# Tuning a nanobody against a bacterial response regulator receiver protein

A methionine sits on a helix of this bacterial response regulator receiver protein, offering a binder a long, flexible, nonpolar side chain. It belongs to a hydrophobic patch that includes leucine and valine, with two negatively charged glutamates to one side.

The target sequence is: MHPGHVLVVDDDETIREVAQMALQLVGGWRVTTAPSGAEALRLAHMDPPDVILLDVMMPVVDGPSTLVRLRADPVTREVPVVFLTAKFTPGQAHEWSGSGLAGVIAKPFDPMTLADQVARLLERPA

The starting nanobody sequence is: QVQLVESGGGLVQPGGSLRLSCAASGRGLGSISNYDMAWFRQAPGQGLEAVATITGKGGSTYYADSVKGRFTISRDNSKNTLYLQMNSLRAEDTAVYYCAAVYIYGDPTPYWGQGTLVTVSS

Folding the sequences together gives this model.
Amino acid sequence: MHPGHVLVVDDDETIREVAQMALQLVGGWRVTTAPSGAEALRLAHMDPPDVILLDVMMPVVDGPSTLVRLRADPVTREVPVVFLTAKFTPGQAHEWSGSGLAGVIAKPFDPMTLADQVARLLERPA
Amino acid sequence: QVQLVESGGGLVQPGGSLRLSCAASGRGLGSISNYDMAWFRQAPGQGLEAVATITGKGGSTYYADSVKGRFTISRDNSKNTLYLQMNSLRAEDTAVYYCAAVYIYGDPTPYWGQGTLVTVSS
Repeated sequence: MHPGHVLVVDDDETIREVAQMALQLVGGWRVTTAPSGAEALRLAHMDPPDVILLDVMMPVVDGPSTLVRLRADPVTREVPVVFLTAKFTPGQAHEWSGSGLAGVIAKPFDPMTLADQVARLLERPA
Repeated sequence: QVQLVESGGGLVQPGGSLRLSCAASGRGLGSISNYDMAWFRQAPGQGLEAVATITGKGGSTYYADSVKGRFTISRDNSKNTLYLQMNSLRAEDTAVYYCAAVYIYGDPTPYWGQGTLVTVSS
């Protein structure tokens, strides 16, 4: 019953628009969006969210690199991160399994259930 | 201040159809294309369920699995009105249906209508 703050990070404007609608309107969350890893780092430091949805494939600083930097900053180190990925291979899944992610959500995601998926990932132990 | 007013609910037999309307008005509204909009429903004794959504900017539509292929969300921006066409109605579609809107360029606080009751019963 406690909607929180979600930061959505994806370089695709349509994905940001749909995720924002899904989380705010359907889920009742407060949502901020970032179009890049660099902007995500800045926003998360200034206004730490309760969870970050982080696109894996982004130019310049990709999702995994952004996660490393989030973990290096004491302000954002403990913020749960959920990866968003269009391509989900067994090798990538194994590579991330020890990284302390809250979870992974495949793209395209279902906007009608996205908020429930995020909430369940936050409530389940790793 | 934006106001949303739903209409079109009523009693209908299983297999029937209804069309719900949600008229948006108020100072500062502009076009409803500046809002993400949705229909929600609440069945007796249950929580709110998102039924169908339409994004403001792109006009993309999405549906709960339970209504896909039967319900259609649409809008008429010249009338600032959102619609829900409900076909092949079932008893489990009985609920109060609510219209909701969130401005896409600012404060994410949603606006809600008062609701309209749909009863599907033989």

Everything said here about binding, structures and outcomes alike, comes from computational prediction rather than measurement. Residues are numbered sequentially along each chain, without an antibody numbering scheme.

In the starting model, the binder's Asp36, Thr53, Thr55 and Tyr62 surround that methionine, target Met21. Of the nanobody's three binding loops, CDR1 supplies Asp36, CDR2 extends to target Glu13 and Glu17, and CDR3 lies against target Gln24 and Leu25. Each candidate adds one mutation to the current lead, the best design so far, and is compared with it.

1. Is a gain, a loss or no change predicted from Pro108Gly? A gain. Pro108, in the binder's CDR3, rests against target Gln24, whereas glycine only grazes it. Farther away, binder Gly56 picks up a backbone hydrogen bond to target Glu17. Proline restricts the backbone and glycine frees it, so a more flexible loop may let the nanobody settle better. This candidate becomes the current lead.

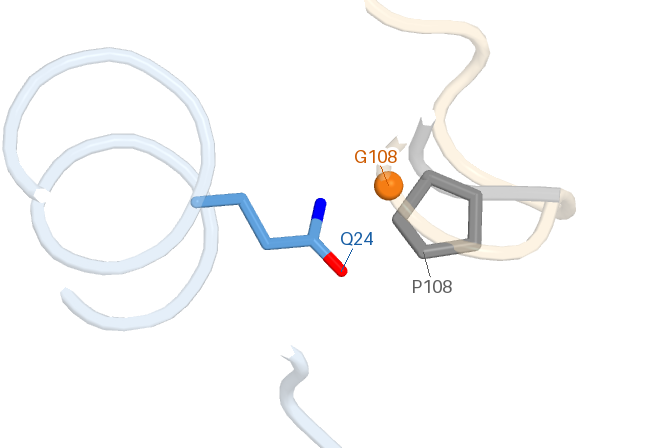
Pro108Gly beside target Gln24, with the old side chain in gray, the new in orange and target residues in blue. Each close-up shows one of several predicted models, with close polar atoms joined by dashes; a bond that most other predictions lack is treated as absent in the text.

2. If the Gly56Ala variant were made, would it lose grip on the target? No, its predicted grip stays about the same. This CDR2 residue hydrogen bonds to target Glu17 through its backbone, and alanine does so too. There seems to be room for a methyl group but no reward for it, so the current lead keeps glycine.

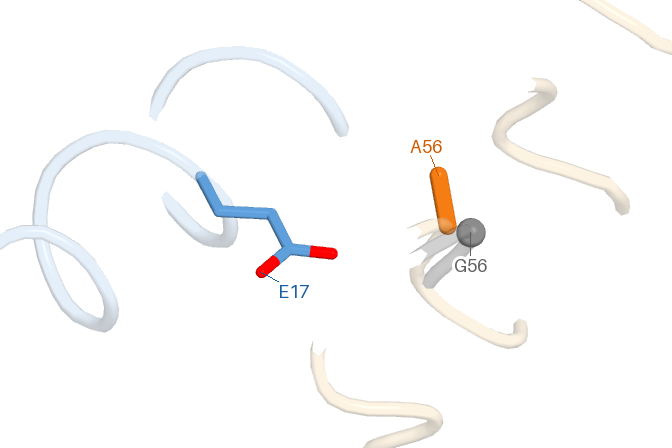
Gly56Ala, shown with target Glu17.

3. Weaker or stronger: the binder with Asn34Val? Neither, according to the prediction. Neither asparagine nor valine makes lasting contact with the target from this CDR1 position, which may explain the indifference. The backbone hydrogen bonds from binder Gly56 and Gly58 to target Glu17 drop out at no apparent cost. The mutation is not carried forward.

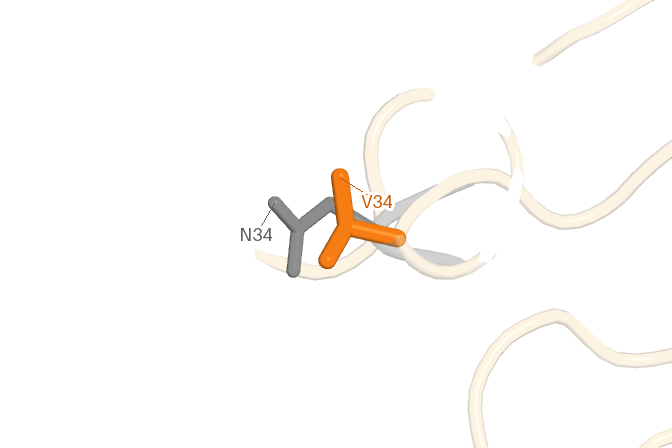
Asn34Val, with no target residue near enough to draw.

4. Which direction does the predicted affinity for the target move with Lys57Tyr? Downward. Lys57 in CDR2 forms a salt bridge with target Glu13 and a backbone hydrogen bond to target Glu17. Tyrosine keeps the backbone bond and leans on Glu17, but has no charge to offer Glu13. Binder Gly56 and Gly58 also lose their bonds to Glu17, and binder Thr55 parts from target Val18. A positive charge probably suits this acidic corner better than an aromatic ring, and lysine stays.

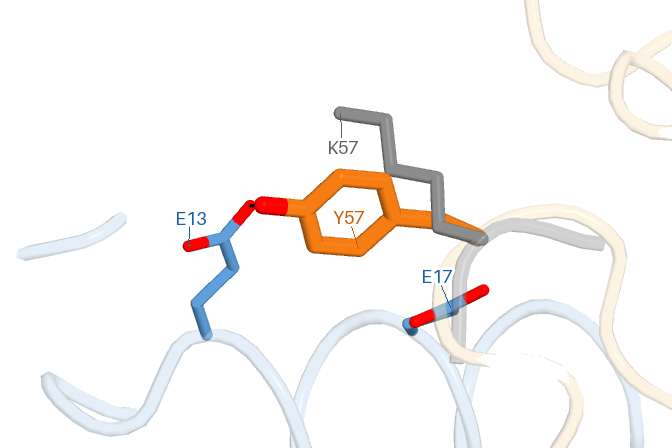
Lys57Tyr, shown with target Glu13 and Glu17.

5. Gain, loss or no change from Thr109Val? No real change in computed binding. The mutation trades a hydroxyl for a methyl group in CDR3 while keeping nearly the same shape. Neither residue consistently touches the target, so the difference in polarity probably has little to act on. The current lead retains threonine.

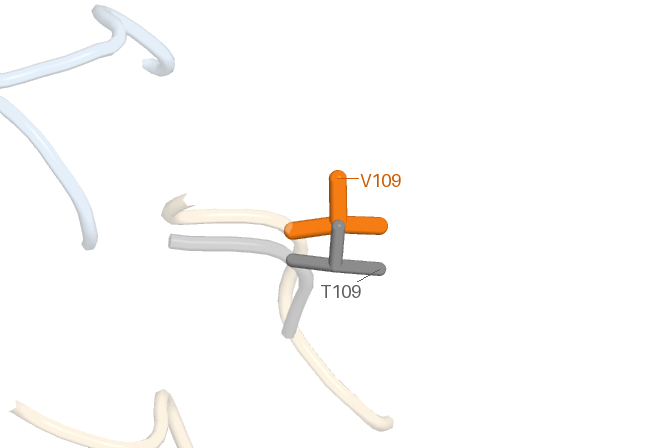
Thr109Val, with no target residue within drawing range.

6. If the Tyr62Lys variant were made, would it lose grip on the target? Yes, its grip is predicted to loosen greatly. Tyr62 in CDR2 lies against target Val18, Met21, Pro111 and Met112, spanning nonpolar residues from both a helix and a loop. With lysine, the nanobody cannot be placed on the target with confidence, so its new contacts are unknown. A slender, charged side chain is probably a poor substitute for a broad ring on this surface. Tyrosine stays.

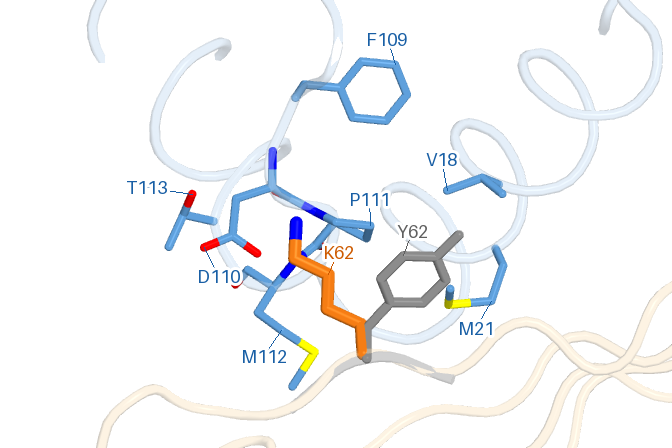
Tyr62Lys laid onto the current lead's pose, with target residues including Val18, Met21, Pro111 and Met112.

7. Weaker or stronger: the binder with Gly56Asn? Weaker, in the prediction. The backbone hydrogen bond from position 56 to target Glu17 disappears, and asparagine finds no stable contact to replace it. Neighboring binder Thr55 stops resting on target Glu17 and Val18. Binder Asp36 is no longer near the like charge of Glu17, but any relief is insufficient. Since alanine is tolerated, this part of CDR2 may accept only very small residues. The candidate is set aside.

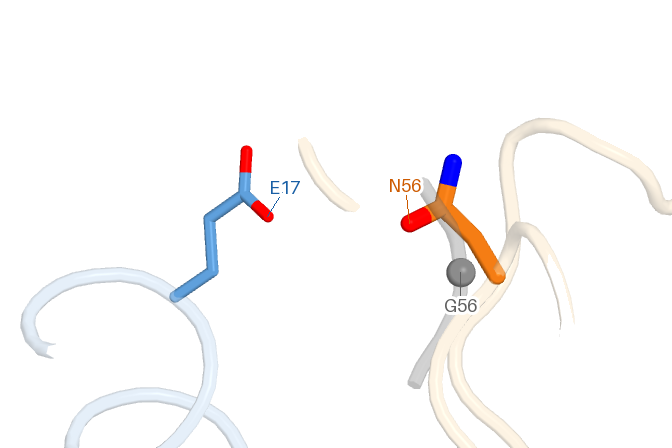
Gly56Asn, shown with target Glu17.

8. Which direction does the computed affinity move with Tyr62Arg? Sharply downward. Replacing the ring that covers target Val18, Met21, Pro111 and Met112 again leaves no reliable model of the complex. Arginine could in principle pair with nearby target Asp110, but nothing here supports that. Together with the lysine result, this suggests that the patch needs a nonpolar partner. The current lead is unchanged.

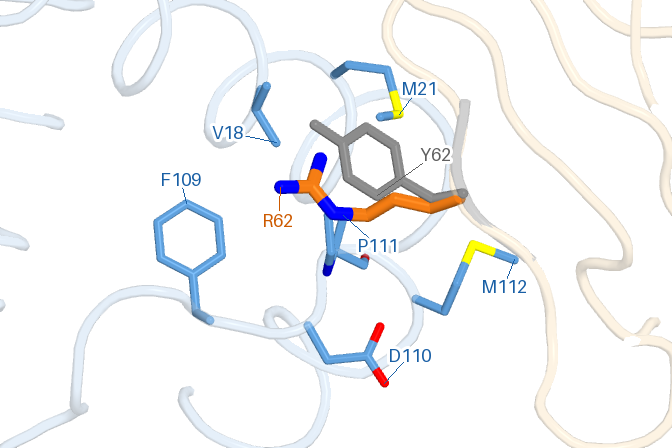
Tyr62Arg laid onto the current lead's pose, with target residues including Val18, Met21, Asp110, Pro111 and Met112.

9. Gain, loss or no change from Thr55Ser? A predicted loss. Thr55 in CDR2 hydrogen bonds to target Glu17 and nestles against it, Val18 and Met21. Serine merely brushes Met21. Binder Gly56 and Lys57 lose their backbone bonds to Glu17, and binder Asp36 no longer sits near it. Serine lacks only threonine's methyl group, which may both fill space against the helix and hold the hydroxyl in position. Threonine is kept.

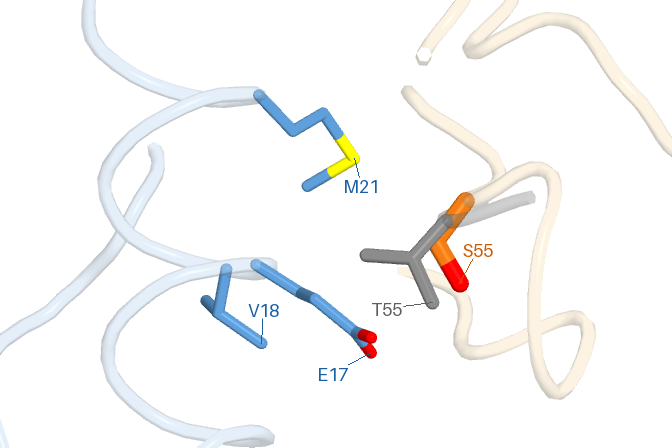
Thr55Ser, shown with target Glu17, Val18 and Met21.

10. If the Pro110Arg variant were made, would it lose grip on the target? No, its grip is predicted to tighten greatly. The binder's Pro110, in CDR3, has no persistent contact with the target. Arginine reaches across to lie against target Leu25 and hydrogen bond to its backbone. A long side chain with hydrogen bond donors at its tip suits the end of a helix, where backbone carbonyls often lack partners. That likely explains the gain, which comes even though binder Gly56 loses its bond to target Glu17. This candidate becomes the current lead.

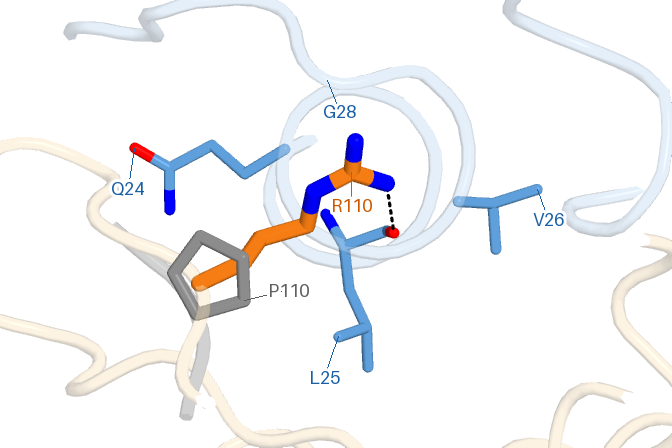
Pro110Arg, shown with target Gln24, Leu25, Val26 and Gly28.

11. Weaker or stronger: the binder with Asp36Val? Far weaker, by prediction. Asp36 in CDR1 touches target Met21, while valine touches target Glu17, Met21 and Leu25. Binder Phe40 also gains contact with target Val26, and binder Gly56 recovers its bond to Glu17. Removing an acid near an acidic target while adding nonpolar contact looks attractive, and the contacts do not explain the result. Aspartate might support the binder's own loop structure, though that is conjecture. It stays in place.

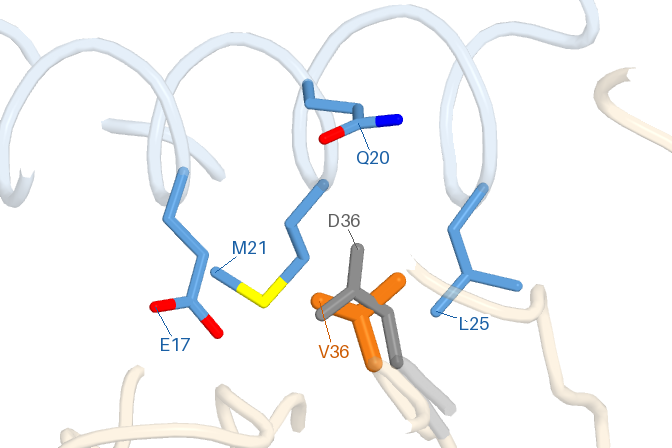
Asp36Val, shown with target Glu17, Gln20, Met21 and Leu25.

12. Which direction does the expected affinity move with Val102Tyr? Downward. Val102 in CDR3 sits against target Gln24 and Leu25. Tyrosine preserves both contacts and adds a hydrogen bond to Gln24, so the contacts alone give no reason for the decline. Perhaps accommodating the larger ring costs more than the bond returns. The current lead keeps valine.

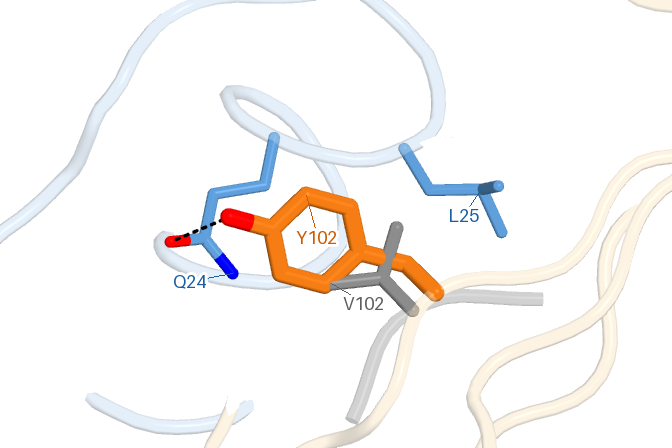
Val102Tyr, shown with target Gln24 and Leu25.

13. Gain, loss or no change from Gly58Ser? A gain in predicted binding. In the current lead, Gly58 of CDR2 has no steady hold on the target. Serine hydrogen bonds to target Glu17 through both its backbone and its side chain. A small hydroxyl is a good donor to a carboxylate, and the paired bonds plausibly secure the loop. This candidate takes over as the current lead.

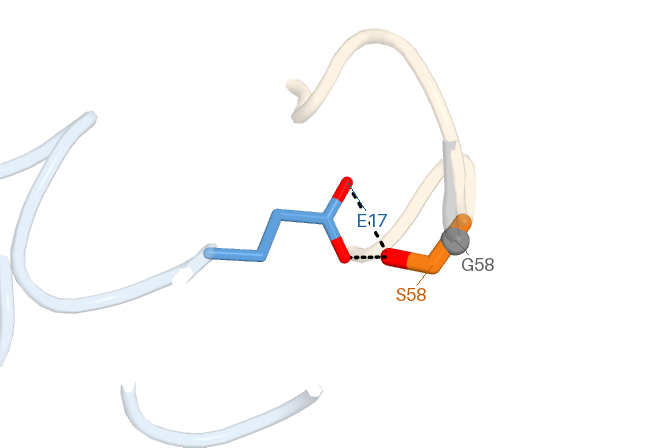
Gly58Ser, shown with target Glu17.

14. If the Ser58Trp variant were made, would it lose grip on the target? Yes, its modelled grip loosens. Both of serine's hydrogen bonds to target Glu17 vanish, and tryptophan only skims target Thr14 and Glu17. In CDR3, binder Ile104 also loses a backbone hydrogen bond to target Gln20. The bulky, rigid ring seems unable to replace the polar contacts it removes, so serine stays.

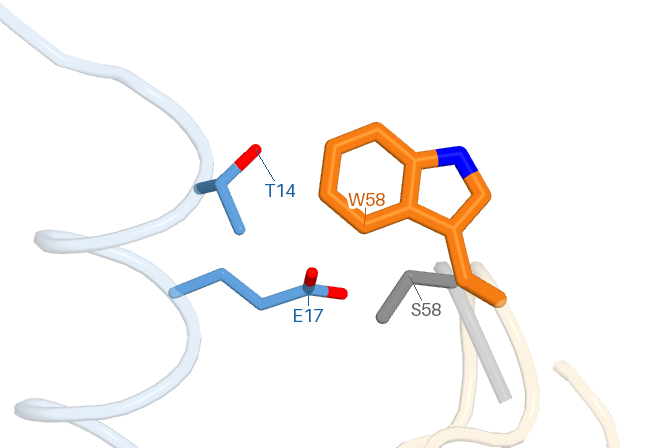
Ser58Trp, shown with target Thr14 and Glu17.

15. Weaker or stronger: the binder with Ser58Arg? Neither, as computed. Arginine keeps the backbone bond to target Glu17, forms salt bridges with target Glu13 and Glu17, hydrogen bonds to target Thr14, and lies along Thr14 and Glu17. A large residue can therefore fit here. The extra interactions may be offset by the cost of immobilizing a flexible side chain and stripping water from the charges. Serine remains in the current lead.

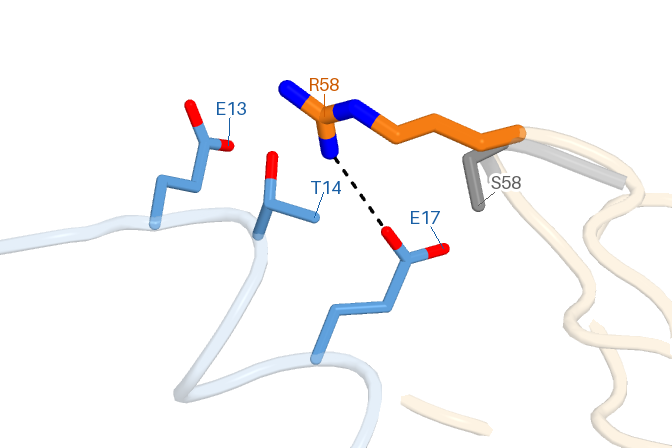
Ser58Arg, shown with target Glu13, Thr14 and Glu17.

16. Which direction does the predicted affinity move with Ser58Asp? Downward. Aspartate gives up both bonds to target Glu17 and finds no lasting partner, probably because the two negative charges repel. Binder Lys57 gains a salt bridge with Glu17, and binder Asp36 is no longer close to that glutamate, but binder Ile104 loses its bond to target Gln20. The rearrangement does not appear to compensate, and the mutation is dropped.

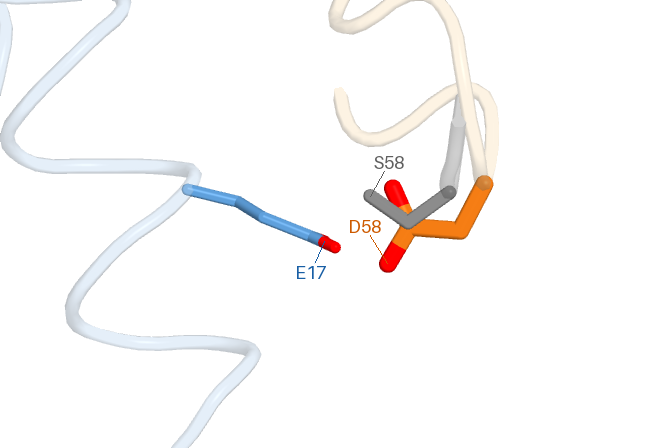
Ser58Asp, shown with target Glu17.

17. Gain, loss or no change from Tyr62Phe? Essentially no change is predicted. Phenylalanine covers the same target residues as tyrosine: Val18, Met21, Pro111 and Met112. Only the hydroxyl is removed, so this result, set beside those for lysine and arginine, points to the ring as the part that matters. The current lead keeps tyrosine.

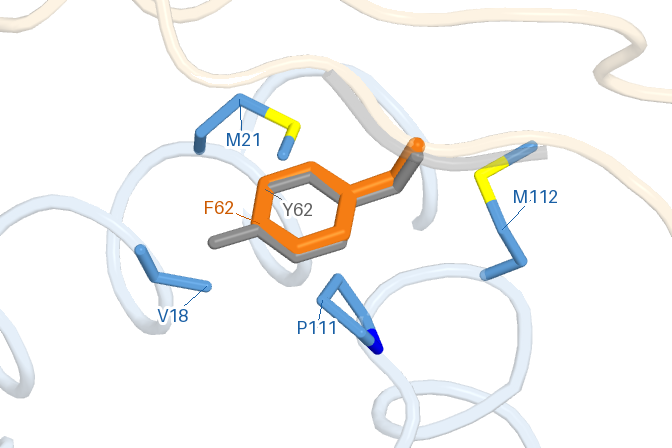
Tyr62Phe, shown with target Val18, Met21, Pro111 and Met112.

18. If the Asp107Ser variant were made, would it lose grip on the target? No, its grip is expected to stay much the same. At this CDR3 position, both residues make only glancing contact with target Gln24 and Arg30, so there is probably little to lose. Binder Asp65, in the framework, is no longer near the like charge of target Asp110, with no evident benefit. The mutation is not kept.

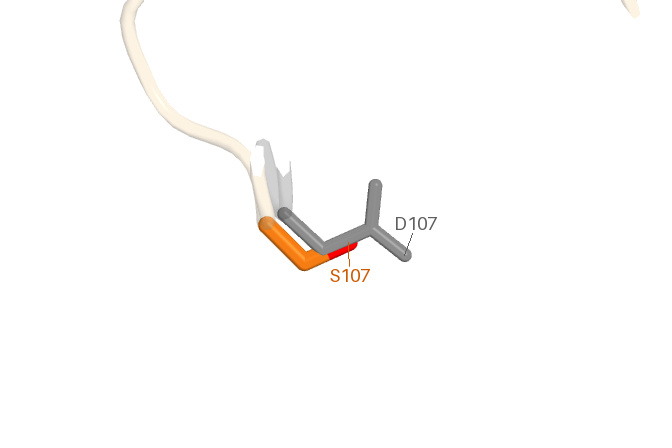
Asp107Ser, with no target residue close enough to be shown.

The best design overall is candidate 13, which carries Gly58Ser, Pro108Gly and Pro110Arg. It is predicted to bind far better than the starting nanobody, and its interface is modelled with confidence.

Its sequence is: QVQLVESGGGLVQPGGSLRLSCAASGRGLGSISNYDMAWFRQAPGQGLEAVATITGKSGSTYYADSVKGRFTISRDNSKNTLYLQMNSLRAEDTAVYYCAAVYIYGDGTRYWGQGTLVTVSS

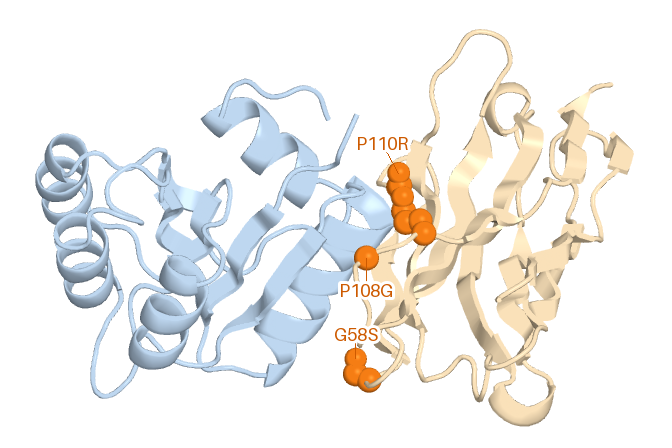
The whole final complex, with the target in pale blue, the binder in pale orange and the side chains that differ from the start as orange spheres.

What does this target want from a binder? At the hydrophobic patch around target Met21, the predictions favor an aromatic ring at binder position 62, either tyrosine or phenylalanine, and strongly disfavor lysine or arginine there. They also prefer threonine to serine at binder position 55, where nonpolar contact and a hydrogen bond come together.

Facing target Glu13 and Glu17, the predictions favor hydrogen bond donors and positive charge in CDR2: lysine at 57, serine or arginine at 58, and a small glycine or alanine at 56. The substitutions to avoid are asparagine at 56, tyrosine at 57, and tryptophan or aspartate at 58.

Around target Gln24 and Leu25, they favor a CDR3 with compact valine rather than tyrosine at 102, flexible glycine at 108 and, above all, arginine at 110 to reach the target's backbone. They also strongly favor keeping binder Asp36 over valine, despite its acidic neighbor on the target. At binder positions 36 and 102 alike, the side chain that makes more contacts gives the weaker predicted binder.